User: The target is a DUF222 domain-containing protein from an unclassified Pseudoclavibacter.

Target sequence: MDALLLNERKDEIRQLRAAELTRLADRTSTLDDLLERASTPEGEPLRRLRILQVLVTAGVANAVAVRAIRLAVDEVEESVDRPTTLTLAWLMDARSGARRLDALGDALTDREVAPGRGYPFAAPSRVRR

Starting minibinder: MSEENRKTFALIYRTAKLVHEEAEREGLKPRGLNPDLRYLINNRPPFRRVAEWIERGEVSPDTDPEEVARRFLREAREAA

Folding the sequences together gives this model.
């Protein structure tokens, strides 16, 4: 393997990650856009991003993000030594039946109103679920 | 992550996004700590339902996400 080609590939990966985080920080991209790109075949480098870094970059206060990750881990009843090191790969693992994604979303939700039966088709002009 | 796992997540997530987009067209508003998180927060019911369909073999990971979203919405309306 040509060492120059390996270095070029590493630089491409760094640039990919940096560009996605920059768009997230600048609000020209959303967390949803990032997860969609991470779910593509080309998205493997993005799946290695830490959940904490992604949330903080998206504007979640560090303490809130740490708590949300810990709550999500507790909800899915997993034993994780350092939850702040979990990556998007853990979050997006379909073998969990989307339980990890649901748990993180719930932990980040303002809980003023609980989702009702038939969400997302709850009454317009009030709460969306 | 295996290719099948990636495809399965992609279908779950894309379906949930399509359902959310339809809800927005109907005037439902997202909620959450940060507007940029709205799809993650508001997509919870489609995530679980689609994952269950795939686990049970009712839906293939290769199925068109629009077809899966239409099924979810039809069933949700019938249950309401």

Reply: All structures and outcomes here are computed predictions for the interface, not measurements.

User: What do D36N and Y39F do to the binder?

Reply: Together they are expected to help, and the mutant becomes the template. In helix 2, D36 forms a salt bridge with target R27, whereas neutral N36 rests against target A58 and hydrogen-bonds to its backbone. F39 keeps the tyrosine's contact with target D32. The pose also shifts, so neither replacement can take sole credit.

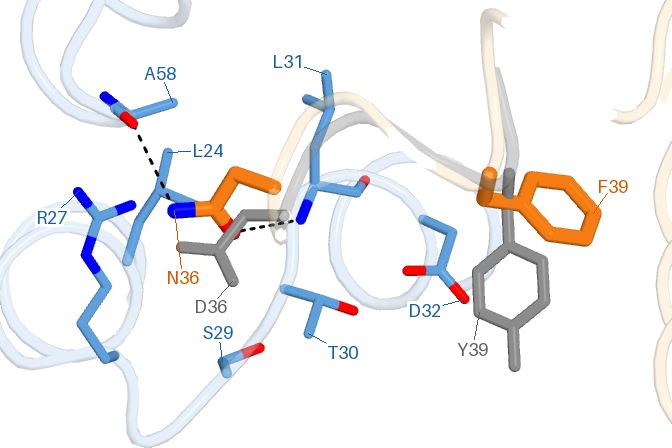
D36N and Y39F near target R27, D32 and A58, with old side chains gray, new ones orange and target residues blue. Each close-up shows one of several predicted models, with close polar atoms joined by dashes; the description keeps to bonds found in a majority of the models.

User: What about T8N, Y13L and K17R in helix 1?

Reply: This mutant is predicted to bind more tightly and is the new template. L13 keeps contact with target L35 and E36 but gives up D32 and L101. R17 retains the lysine's salt bridges to target D32, D33 and E36, while N8 largely leaves target A94. Binder F9 gains target D93 and A94 and loses S39, so the benefit may come from repacking.

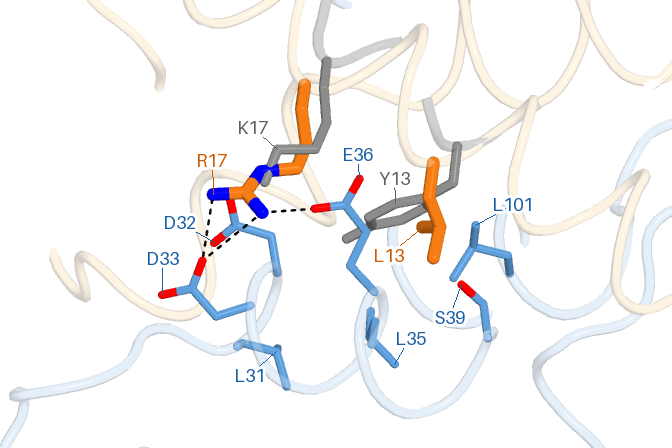
K17R and Y13L near target D32, D33, L35 and E36.

User: And N5L with N36H?

Reply: They are expected to hurt badly. In helix 1, L5 touches target R95, but its side chain cannot make the asparagine's hydrogen bonds to the backbone of target M92 and A94. H36 moves its hydrogen bond from target A58 to L24. Losing these backbone anchors may be the cost.

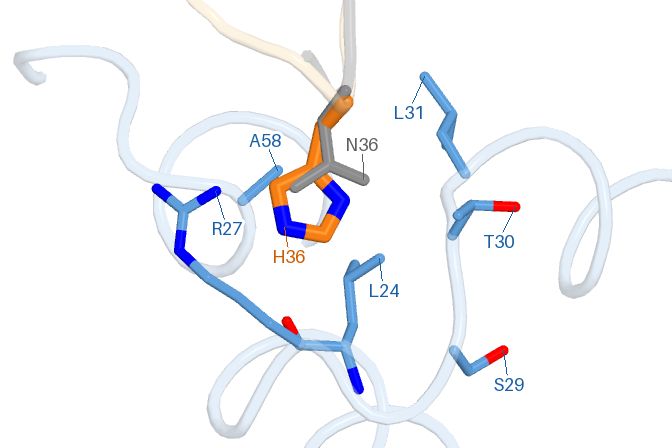
N36H near target L24, R27 and A58.

User: How do F9R, L13Q and N36I fare?

Reply: Predicted binding is far weaker, with no reliable pose from which to read new contacts. The template's F9 lies against target M92, D93, A94 and L101, and its L13 against target L35 and E36. Making both polar plausibly spoils that packing, while isoleucine removes the hydrogen-bonding side chain at 36.

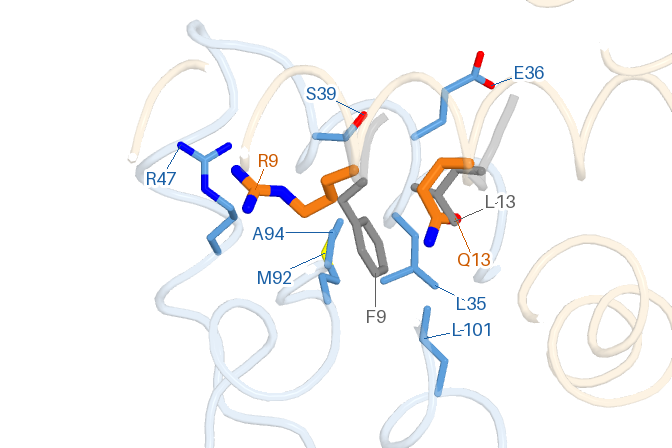
F9R and L13Q near target L35, E36, M92 and L101.

User: What happens with R31S and I41F?

Reply: The pair is expected to hurt. In the binder's loop, R31 lies along target V113 and A114, but short S31 only grazes V113. In helix 2, F41 keeps target L108 and T109 and adds G105, yet binder L37 loses L108. The ring may disturb its neighbors.

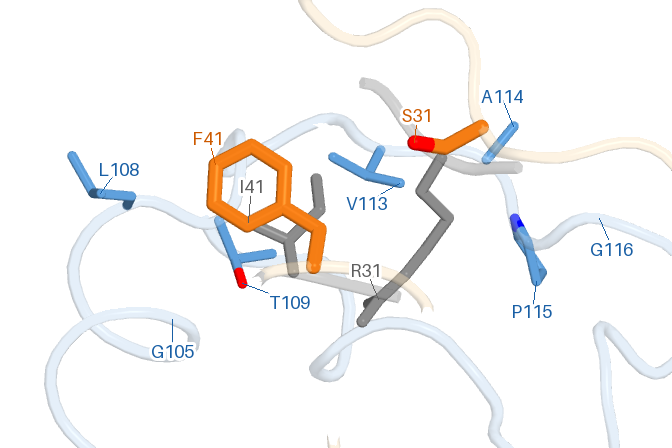
I41F and R31S near target L108, T109, V113 and A114.

User: Suppose the replacements are R31Y, F39M and E55Q?

Reply: Weaker binding is predicted. Y31 trades target V113 and A114 for T109. M39 still touches target D32, and Q55, in helix 2, moves a hydrogen bond from the backbone of target S96 to G97. Binder V19 and P30 lose target F121 and Y119, which may contribute.

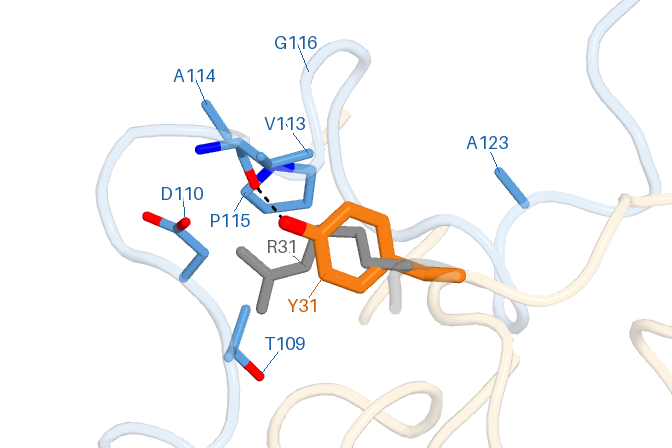
R31Y near target T109, V113 and A114.

User: What about F9R with P45I?

Reply: This mutant is predicted to bind much more weakly. R9 keeps target M92 but leaves D93, A94 and L101, and brings its positive charge close to target R47. In helix 2, P45 has no lasting contact and I45 only brushes target Y119. Lost packing and repulsion at position 9 are the likelier explanation.

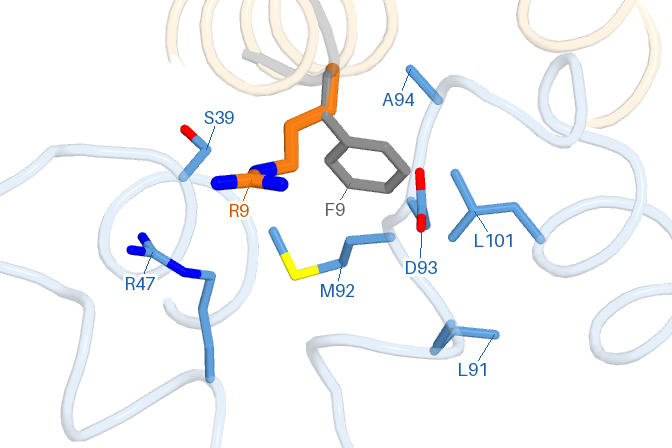
F9R near target R47, M92 and L101.

User: And L13H with R17H?

Reply: A large loss in binding is expected. Both histidines hydrogen-bond to target D32, but H13 leaves target L35, and H17 lacks the arginine's salt bridges to target D32, D33 and E36. Histidine is shorter and mostly neutral, so it probably suits this acidic patch poorly.

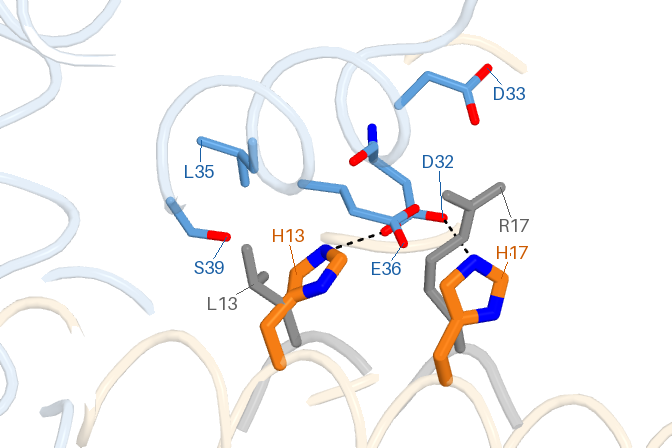
L13H and R17H near target D32, D33, L35 and E36.

User: How do V19K and R44K compare with the template?

Reply: They are expected to hurt considerably. In helix 1, V19 sits against target F121, which charged K19 hardly reaches. In helix 2, K44 preserves the salt bridges to target D102 and D106, but loses the arginine's hydrogen bond to the D102 backbone and its contact with G105. Either change could be responsible.

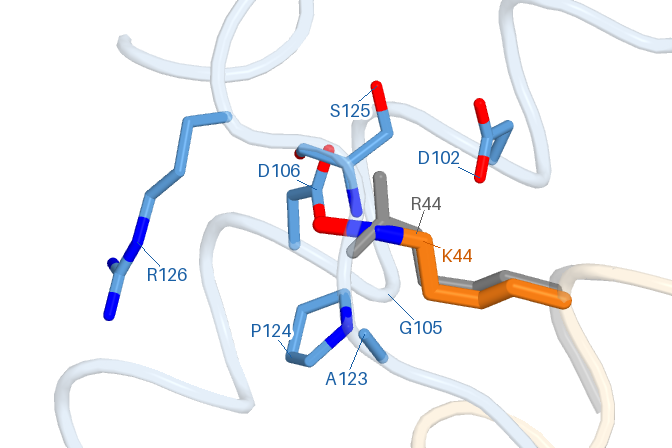
R44K near target D102, G105 and D106.

User: What do N5K and V19D do?

Reply: The prediction is much weaker binding, with a shifted pose. K5 gains a salt bridge to target D93 but gives up the backbone hydrogen bonds to M92 and A94. D19 leaves target F121 and just brushes R126. Neither charge tried at 19 keeps the valine's packing, suggesting a nonpolar preference.

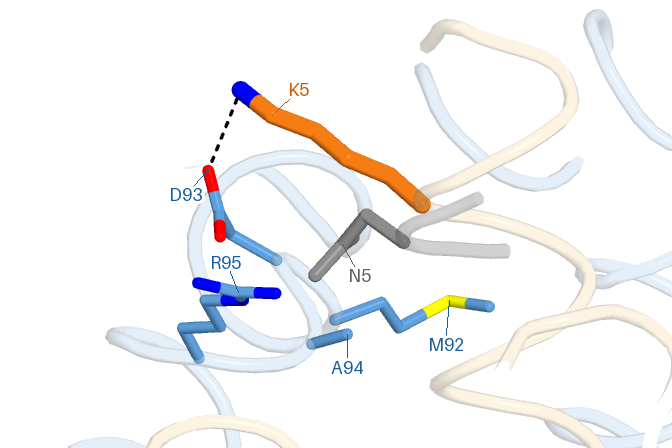
N5K near target M92, D93 and A94.

User: And F9R, N36I and P45I together?

Reply: Binding is predicted to be far weaker, and no dependable pose emerges. The template's aromatic ring at 9 and its amide beside target A58 are both gone. F9R with P45I still gives a pose, so adding N36I appears to unsettle an already weakened interface.

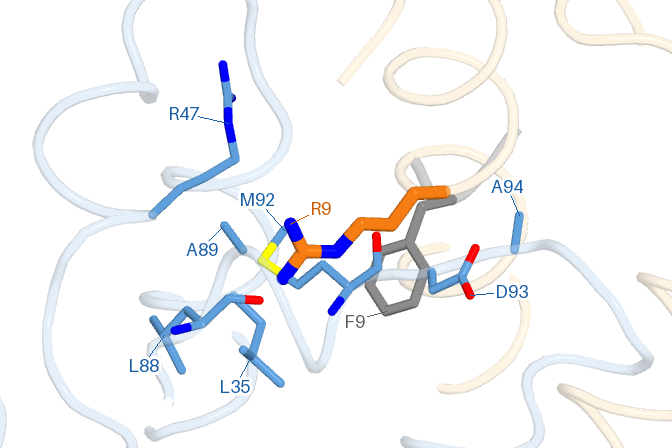
F9R near target R47, M92 and A94, with the mutant laid onto the template's pose.

User: What about A10Y and N42D?

Reply: These replacements are expected to hurt. In helix 1, Y10 reaches target E36 and S39, where alanine only skims S39. In helix 2, however, D42 loses the asparagine's contact with target Y119, and binder P30 loses Y119 too. A negative charge may fit poorly beside this aromatic loop.

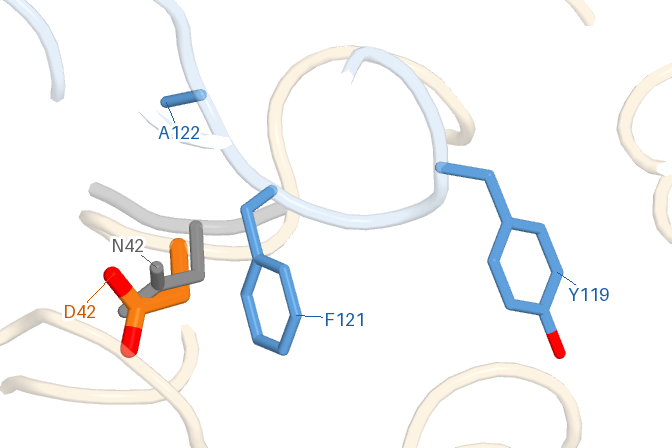
N42D near target Y119 and F121.

User: How does N36S with I41A fare?

Reply: It is predicted to bind more weakly. S36 loses the hydrogen bond to target A58 and only grazes the surrounding residues. A41 gives up the isoleucine's packing against target L108 and T109. Both side chains seem too short for their sites.

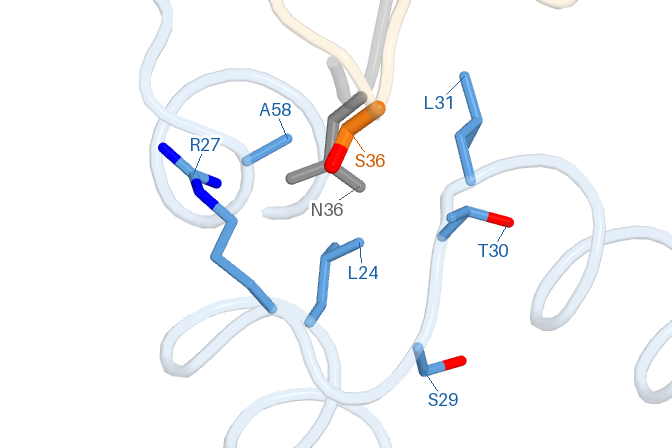
N36S near target L24, R27, L31 and A58.

User: And N36I with R44W?

Reply: The combination is expected to hurt. I36 nestles among target L24, R27, T30, L31 and A58, and its backbone hydrogen-bonds to that of L31, although the bond to A58 is lost. W44 turns toward target A122, A123 and P124, abandoning the salt bridges to D102 and D106. The added packing apparently does not repay those polar losses.

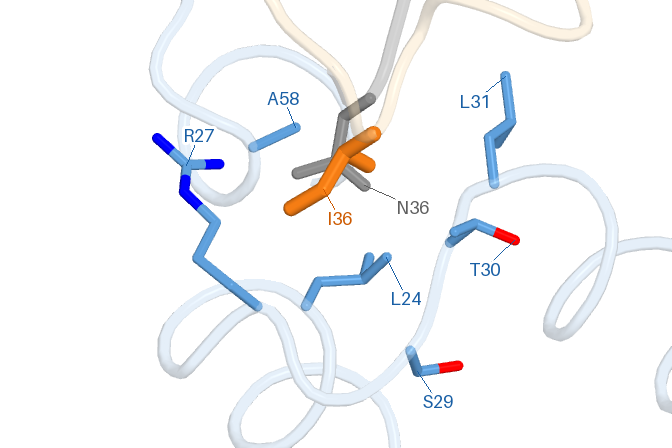
N36I near target L24, R27, L31 and A58.

User: What happens with R31S, N43R and P45I?

Reply: Predicted binding weakens. S31 loses target V113 and A114, position 43 in helix 2 makes no stable contact before or after, and I45 merely brushes target Y119. Binder R17 also loses its salt bridge to target D32, which the local contacts do not explain.

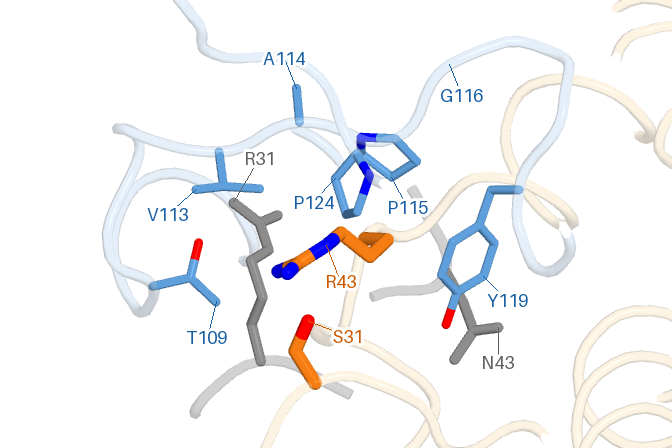
R31S and N43R with target V113, A114 and Y119.

User: What about L40I and R44V?

Reply: This mutant is predicted to bind more weakly. In helix 2, I40 keeps the leucine's contacts with target L31 and L101. Short, uncharged V44 has no lasting contact, so the lost salt bridges to target D102 and D106 are the more likely cause.

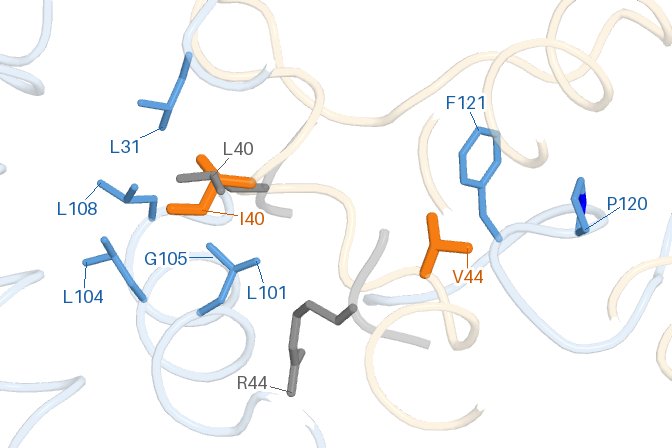
L40I and R44V with target L31, L101 and G105.

User: And F9Y, L40V and R44L?

Reply: They are expected to hurt severely. Y9 keeps target M92, D93 and A94 but loses L101. V40 leaves target L31 and L101, although its backbone hydrogen-bonds to target D32. L44 touches target D102 but cannot form salt bridges. Hydrophobic packing and charge pairing weaken together, which may explain the size of the loss.

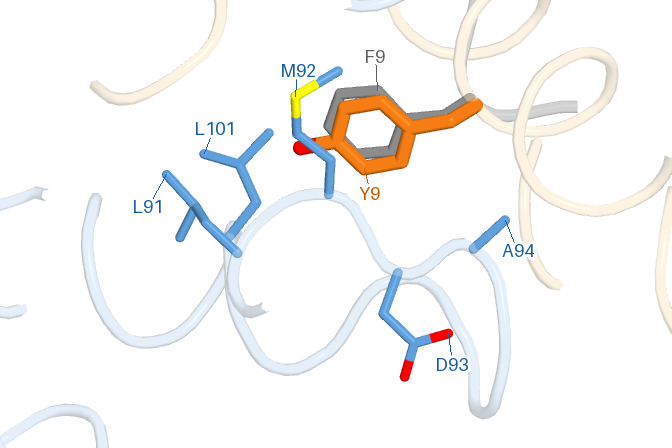
F9Y near target M92, A94 and L101.

User: Which design is best overall?

Reply: The template carrying T8N, Y13L, K17R, D36N and Y39F. It is predicted to bind far more tightly than the starting design, and its modelled interface is confident.

Its sequence: MSEENRKNFALILRTARLVHEEAEREGLKPRGLNPNLRFLINNRPPFRRVAEWIERGEVSPDTDPEEVARRFLREAREAA

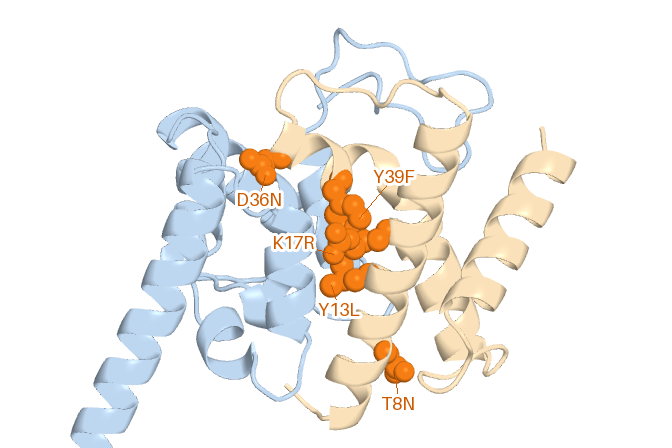
The whole final complex, with the target pale blue, the binder pale orange and side chains that differ from the start as orange spheres.

User: What does this target want from a binder?

Reply: Since every mutant combines replacements, each preference is an inference. The predictions favor nonpolar side chains on the target's hydrophobic surfaces: binder F9 on target M92 and L101, L13 on L35, V19 on F121, L40 on L31 and L101, and I41 on L108.

They favor long positive side chains at the acidic patches, with binder R17 facing target D32, D33 and E36, and binder R44 facing D102 and D106. Asparagines at binder positions 5 and 36 bond to the target's backbone, while binder R31 and N42 rest on target V113 and Y119.

The predictions argue against charges at binder positions 9, 19 and 42, histidines at 13 and 17, uncharged side chains at 44, and shortening 31, 40 or 41. New contacts do not appear to make up for losing these.